The site on this target posed a mixed chemical problem: a partner had to satisfy the backbone of an exposed strand lined with arginines, and also cover a neighbouring helix where small alanines lay among acidic and basic side chains. The target was a glycosyltransferase 2-like domain-containing protein from Candidatus Gottesmanbacteria, possibly just one domain of it. All structures and binding outcomes here were computed, and none had experimental support.

Target sequence: MTRNPGVSIVVMAYNEEQNLGPTIDGIMREVPKATRNYEIIIVEDGSTDGTLAVAKQYARRNRRIRIVRHRINFGFGTSFKDGVAAAEKKYVIGFPGDNDTSPVSLRQIIGRANDRTVVISYPIDWKQRSLARHIISRSVVILFNLLFGMRLRYYTGQFLCRTGELQRMNLKSKGFAVYAEAKVRFRYMGMKFEEIPFEHIGRKFGTTKAISFRSLLETLETIGILLTDIFFRK

Starting design, an 86-residue minibinder: SDFEEFKRLYRRLRKTSEYDRQARKIMKKILKAKKSGDVEEALRAHKKDMKEFLDANGIELINNDDDDSRADRYLRLLLRMLRRLR

Predicted starting complex, target first:
Amino acid sequence: MTRNPGVSIVVMAYNEEQNLGPTIDGIMREVPKATRNYEIIIVEDGSTDGTLAVAKQYARRNRRIRIVRHRINFGFGTSFKDGVAAAEKKYVIGFPGDNDTSPVSLRQIIGRANDRTVVISYPIDWKQRSLARHIISRSVVILFNLLFGMRLRYYTGQFLCRTGELQRMNLKSKGFAVYAEAKVRFRYMGMKFEEIPFEHIGRKFGTTKAISFRSLLETLETIGILLTDIFFRK
Amino acid sequence: SDFEEFKRLYRRLRKTSEYDRQARKIMKKILKAKKSGDVEEALRAHKKDMKEFLDANGIELINNDDDDSRADRYLRLLLRMLRRLR
Repeated sequence: MTRNPGVSIVVMAYNEEQNLGPTIDGIMREVPKATRNYEIIIVEDGSTDGTLAVAKQYARRNRRIRIVRHRINFGFGTSFKDGVAAAEKKYVIGFPGDNDTSPVSLRQIIGRANDRTVVISYPIDWKQRSLARHIISRSVVILFNLLFGMRLRYYTGQFLCRTGELQRMNLKSKGFAVYAEAKVRFRYMGMKFEEIPFEHIGRKFGTTKAISFRSLLETLETIGILLTDIFFRK
Repeated sequence: SDFEEFKRLYRRLRKTSEYDRQARKIMKKILKAKKSGDVEEALRAHKKDMKEFLDANGIELINNDDDDSRADRYLRLLLRMLRRLR
């Protein structure tokens, strides 16, 4: 009999009182089609709205759901790392609590879980991006590929890997750049990648954030950290 | 290993507050238990102490299954929090 892989799904949430519930519902609808051995770890990042109450309501209804609560906002990168630290299944994947990423895409990524590749995702629905944002995004991907000798389509999308490998990784980056850092570090550990397309479903509540100057600075900082760690120190 | 990192943090941790003292007490007990026995048993025995320390420092674990949580989950979160105390 084929066993379904164990997967920890880390859901980062900050001020998502209207989106967290639908996100969890989508996970509970789609993920069982790929595996029945899963847990959901909601990292509630010190929200000022009803996000924690929603998370608690879901955890009461389903024993697969656990909460790591931050008393204050520590940020996306810390939330991801804390959720990964709490993970107990063989494989781990981060999934945003904003109801913007398709749970069907999550199921497809989980369906590819294996010990030889890191399963990574790239977006295929560019219609909501300005030309400038698209050019900036592509430029960053090209820069990472050139600097680190890689050929990935996208660096900041969701990815699935062995939980223990990610837990032992000393991730230093802030924000979403932590995703790019992880992928570069996996490459230099000898891991191979399998790229899976993902789709947005469009968040129903609130607004999508634009690319910020701070986000670009965080990305440049990550590049500097990686160049030092990989090529000049250890 | 997690325990080599644990030893390094214990040796570098200086008493600067009541929470640092509590961290050192928990770490000392776990290190003694490793010397004499099963690490998993020691972690389970001090799970409540680790949970209380994490909560005092801004990280609360909320679970439906108190007995199903593995104690090394708490240790990993403790180590991450201690690294942030700079």

In the starting model, binder residues 58 to 62 ran alongside the target's strand, making backbone hydrogen bonds to its R71, R69 and I67. The binder's fourth helix lay across the target's K81 to E88. Each mutant was built from the best design so far, called the baseline, and compared with it.

I59Y, in the binder's strand, was predicted to be harmless but no help. The isoleucine had only grazed the target, whereas tyrosine reached the target's H70 and F74 and hydrogen-bonded to its D82. Meanwhile binder S69 lost its hydrogen bond to target R66, and binder R70 traded its backbone bond and packing with target E88 for a salt bridge. Gains and losses may have cancelled, and the baseline stayed.

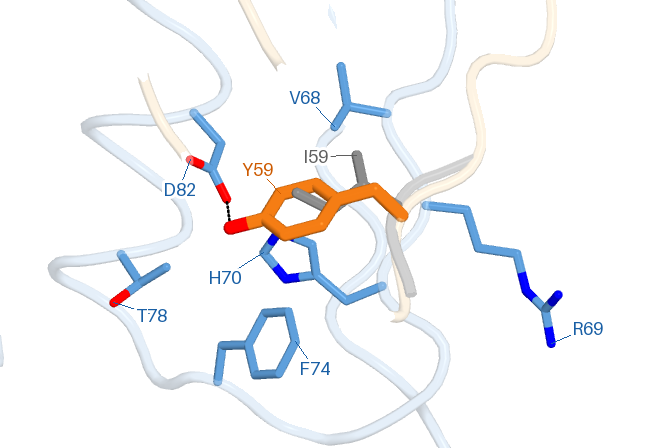
I59Y near the target's H70, F74 and D82, with the old side chain in gray, the new one in orange and target residues in blue. These views use one predicted model apiece and draw its polar contacts as dashes; the description keeps to bonds found in a majority of the models.

With E60K and R70E together, computed binding went down steeply, and the binder could not be placed with confidence. Binder E60 had formed a salt bridge with target R69, and binder R70 had rested against target E88. Each reversal would bring like charges together, a plausible cause, though their shares could not be separated. Both were discarded.

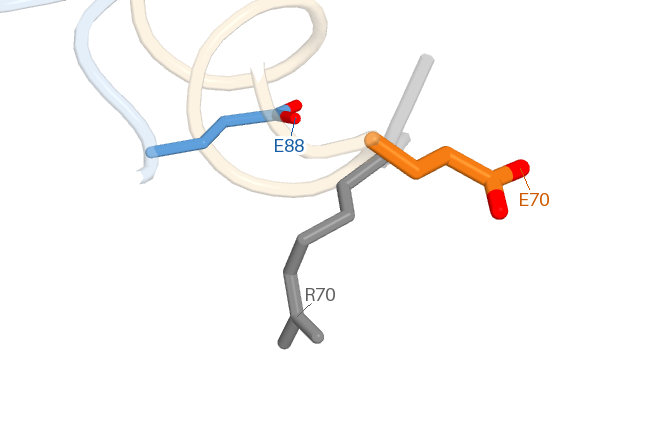
R70E beside the target's E88, with the mutant laid onto the earlier design's pose.

R73I, in the fourth helix, came out ahead in the prediction. The arginine had made salt bridges with the target's E39 and E88 and a hydrogen bond to its A86 backbone, but also sat close to the positive target R66. Isoleucine kept only the packing against A86 and E88, and binder R70 picked up a salt bridge to E88. A compact nonpolar side chain apparently suited this spot better than a charge among mixed neighbours. This became the baseline.

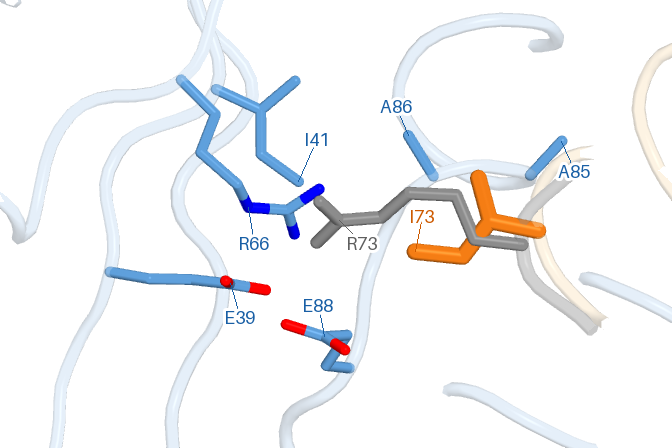
R73I among the target's E39, R66, A86 and E88.

The pair Y19L and D72R was predicted to be helpful, and both were carried forward. Neither position, in the binder's second and fourth helices respectively, touched the target steadily before or after, so contacts did not explain the gain. Binder D72 had been near target E88 in the starting model, and a more favourable charge there was one possibility.

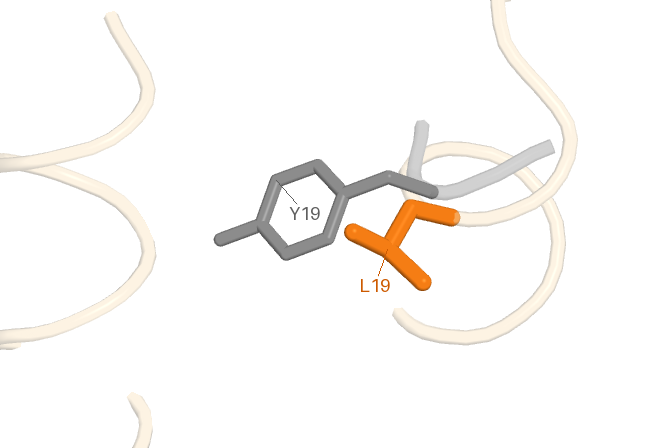
Y19L, with no target residue close enough to be drawn.

R70Y lowered computed binding. Tyrosine still leaned on target R66, but gave up the arginine's packing and salt bridge with target E88, while several polar contacts elsewhere also lapsed. Removing a like charge from beside R66 was not enough, which suggested that pairing with E88 mattered more in this baseline. The arginine was kept.

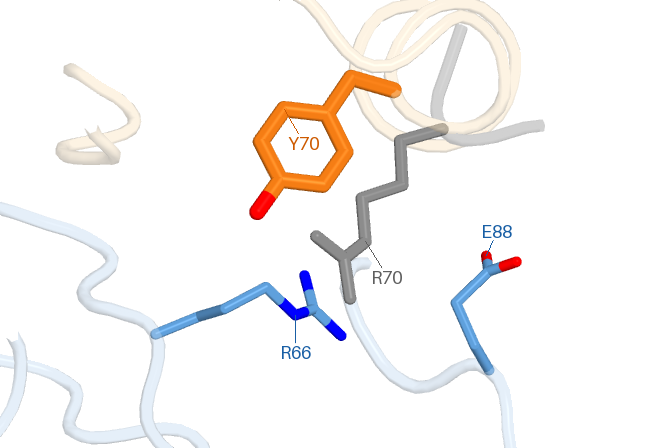
R70Y with the target's R66 and E88.

A mutant carrying L61I and L77Q fell behind in the prediction and was dropped. In the binder's strand, L61 had rested on target V68, while isoleucine merely brushed target I67. In the helix, glutamine kept the leucine's contacts with the target's D82 and A85 and added a hydrogen bond to the D82 backbone. Looser strand packing or a polar group against the alanine could each have been responsible.

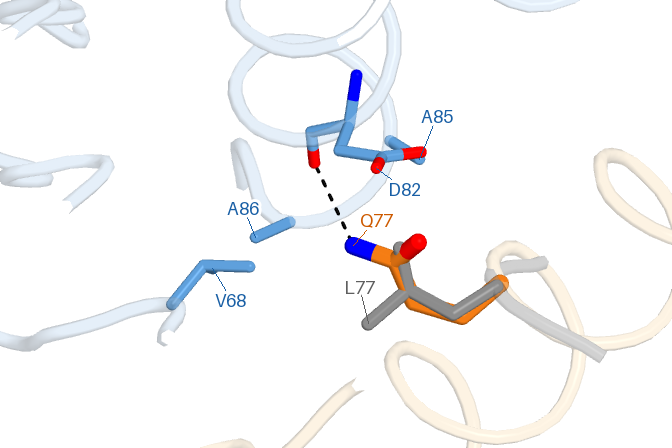
L77Q near the target's D82, A85 and A86.

I59V left computed binding about level. Like isoleucine, valine made only glancing contact with the target's V68 to H70, F74 and D82, although binder L61 and N64 lost some packing. With larger and smaller side chains both tolerated, position 59 seemed to contribute little. The baseline was unchanged.

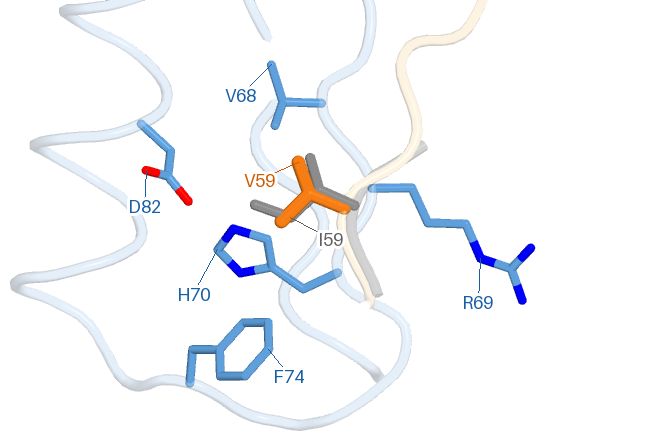
I59V facing the target's V68, R69, H70, F74 and D82.

N63Y with D66S, both in the loop after the binder's strand, was predicted to be harmless, without any gain. Binder N63 had hydrogen-bonded to the backbone of target I65, and tyrosine only skimmed target R66. Serine lost the salt bridge from binder D66 to target R63. These polar contacts looked dispensable, perhaps because water competes well for such groups. Neither substitution was adopted.

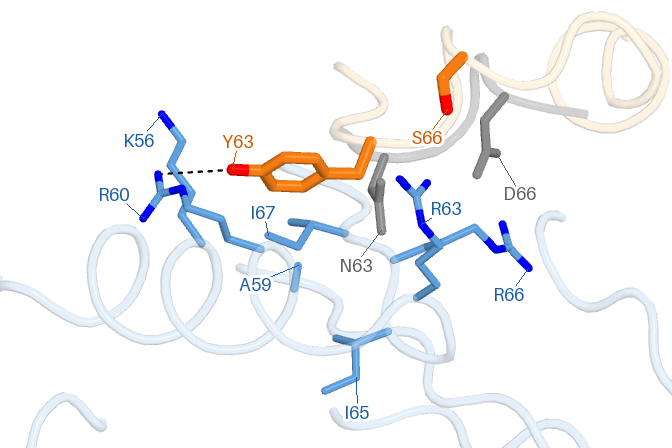
N63Y and D66S near the target's R63, I65 and R66.

Combining G58Y and L77Y was predicted to be severely harmful, leaving no reliable bound arrangement. Binder G58 had made a backbone hydrogen bond with target R71, and binder L77 had lain against the target's D82 and A85. An aromatic ring might have been too bulky at either close approach, but the pair could not show which. The baseline stood.

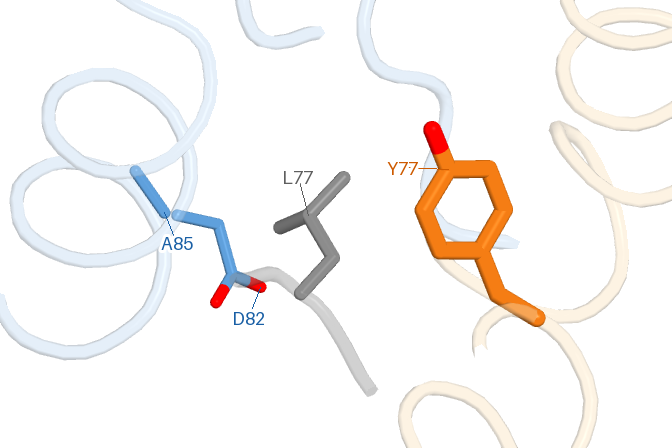
L77Y by the target's D82 and A85, with the mutant laid onto the earlier design's pose.

L61K together with R76F came out far behind in the prediction and was set aside. No trustworthy complex emerged, so only the old contacts offered clues. Lysine put a positive charge near the target's arginine-rich strand, where binder L61 had touched target V68. Phenylalanine could not reproduce the hydrogen bonds from binder R76 to the backbone of the target's A85 and A87. Either might have undone the interface.

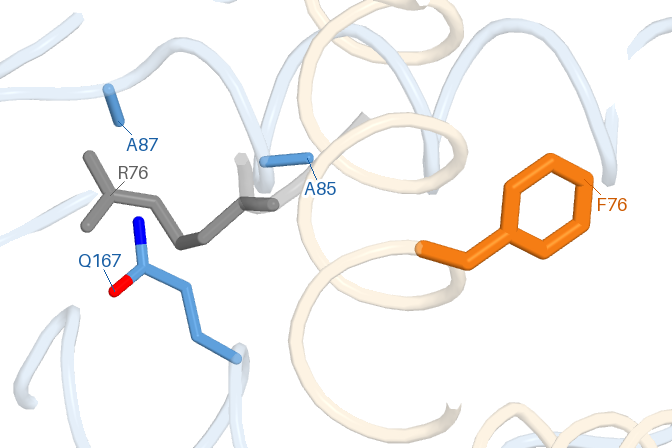
R76F near the target's A85, A87 and Q167, with the mutant laid onto the earlier design's pose.

For R80Q, in the fourth helix, computed binding hardly moved. The arginine had formed a salt bridge with target D82 while lying against the like-charged target K81. Glutamine kept only the contact with K81. An attraction and a repulsion were removed together, which probably explained the draw, and R80 remained.

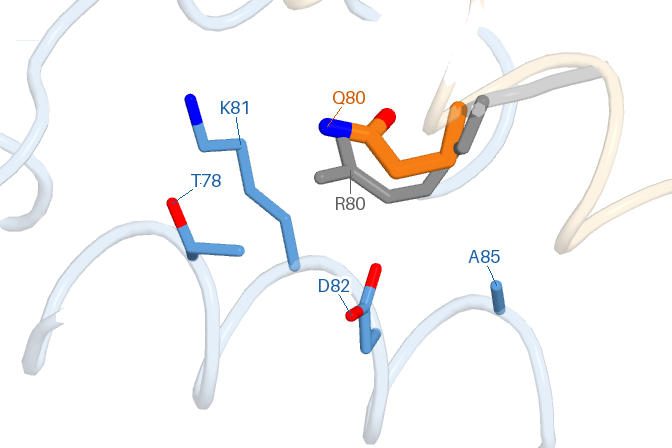
R80Q near the target's T78, K81, D82 and A85.

Computed binding went up with L61V, which entered the baseline. The shorter side chain rested on target R66 in place of V68. Binder D65 gained a salt bridge to R66, and binder S69 and R72 gained a hydrogen bond and a salt bridge, respectively, to target E88. Some polar contacts of binder D55, N63 and N64 disappeared. Valine favours strands, but so does isoleucine, so its smaller size may have been what let the interface settle differently.

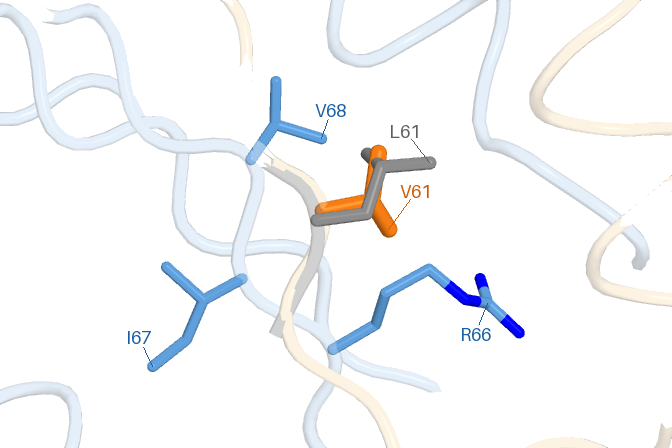
L61V beside the target's R66, I67 and V68.

G58S, just ahead of the binder's strand, was predicted to be harmful and was not kept. Serine preserved the backbone hydrogen bond with target R71 and added contact with R71 and target F74. However, binder D55 lost its own backbone bond to R71, and binder R83 lost its bond to target Q167. This loop may have needed glycine's small size or its unusual backbone freedom.

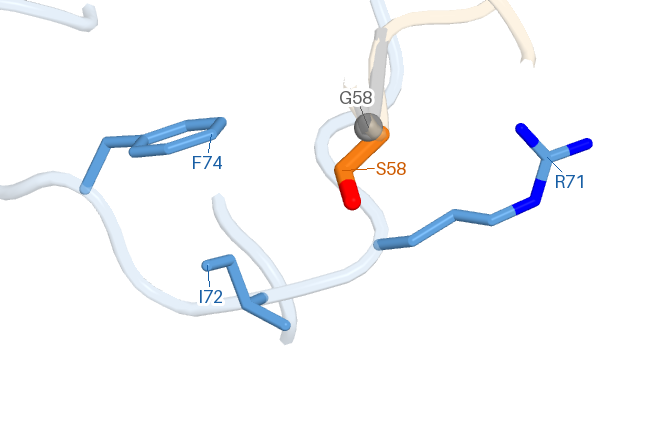
G58S near the target's R71, I72 and F74.

D55E and I62V, chemically mild as a pair, sent computed binding sharply down. At the end of the binder's third helix, glutamate lost the aspartate's backbone hydrogen bond to target R71 and scarcely reached it. Valine kept the isoleucine's backbone bond and packing with target I67, but binder V61, N63 and D65 all lost contacts with target R66. The strand pairing seemed to have loosened at both ends, though neither substitution could be blamed alone. Both were rejected.

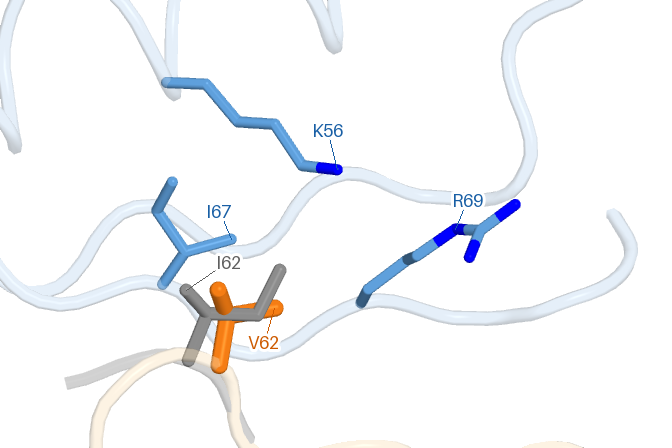
I62V with the target's K56, I67 and R69.

S1Y plus D65E came out behind in the prediction, so the baseline held. The binder's first residue had no steady target contact in either form. In the loop, the longer glutamate lost the salt bridge that binder D65 had made with target R66, and binder S69 and R72 lost their bonds to target E88. This pointed towards D65E, suggesting that reach mattered as well as charge, but it was not tested alone.

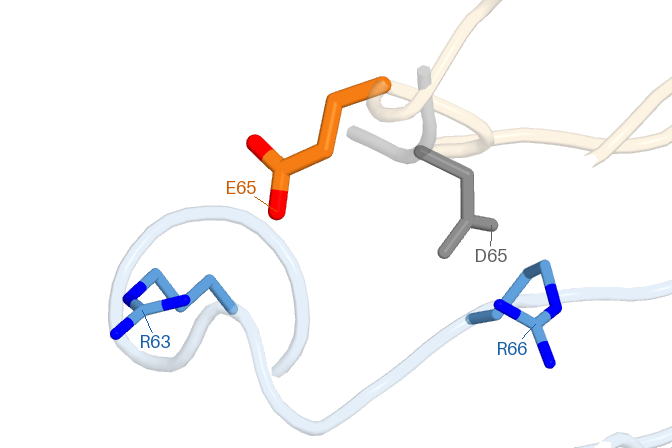
D65E near the target's R63 and R66.

The prediction put R14K with N63S ahead, and both were retained. Binder position 14 made no steady target contact as either arginine or lysine, and serine at binder position 63 touched target R66 just as asparagine had. The contacts offered no explanation for the improvement, and neither loop substitution could be given the credit.

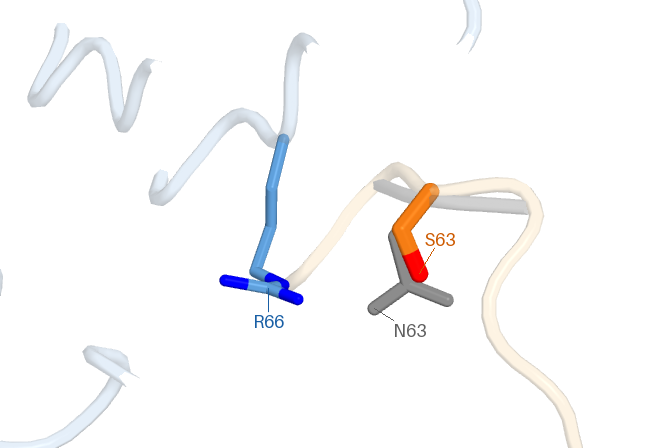
N63S beside the target's R66.

S17G brought computed binding down and was left out. Neither serine nor glycine in this binder loop contacted the target steadily. Farther off, binder R84 gained contacts with the target's T78 and D82, while binder R83 lost its hydrogen bond to target Q167. Added flexibility might have disturbed the fold, but the contacts gave no clear cause.

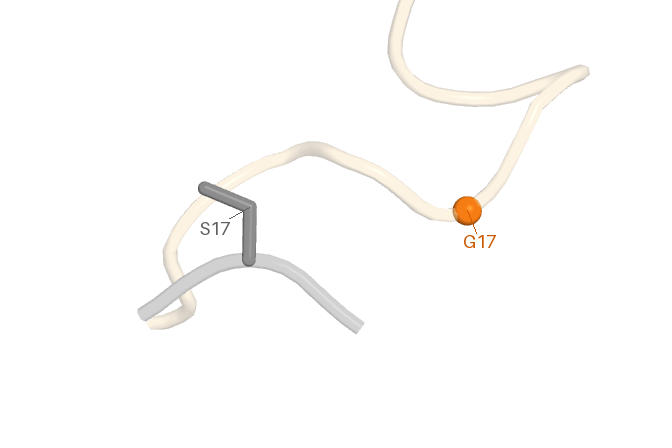
S17G, with the old binder laid onto the new pose and no target residue close enough to be drawn.

The best design overall carried R14K, Y19L, L61V, N63S, D72R and R73I. It came out far ahead of the starting design in predicted binding, and its interface was modelled with confidence.

Final design: SDFEEFKRLYRRLKKTSELDRQARKIMKKILKAKKSGDVEEALRAHKKDMKEFLDANGIEVISNDDDDSRARIYLRLLLRMLRRLR

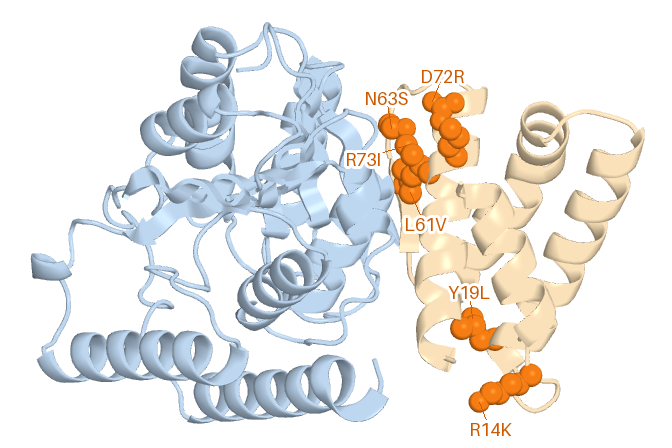
The whole final complex, with the target in pale blue, the binder in pale orange and side chains that differ from the start as orange spheres.

The predictions favoured a binder that paired its backbone with the target's strand, through D55 and G58 to target R71, E60 to target R69 and I62 to target I67. The preferred side chains were glycine at 58, an acid at 60 to meet R69, and a small nonpolar valine at 61. V61, S63 and the short acid D65 gathered around target R66. On the binder's helix, the favoured arrangement had nonpolar I73 and L77 over the target's A86 and A85, with R72 and R76 meeting target E88 and R76 also bonding to the backbone of A85 and A87. Positions 59 and 80 tolerated the changes tried.

On single substitutions, the predictions argued against arginine at binder position 73, serine at 58, tyrosine at 70 and glycine at 17. Paired substitutions gave less certain warnings against placing like charges opposite the target's R69 or E88, putting aromatic rings at 58, 76 or 77, lengthening the acids at 55 and 65, and shortening I62. Extra contacts alone did not reliably raise computed binding, and the models favoured an intact strand pairing with compact side chains and well-matched charges around it.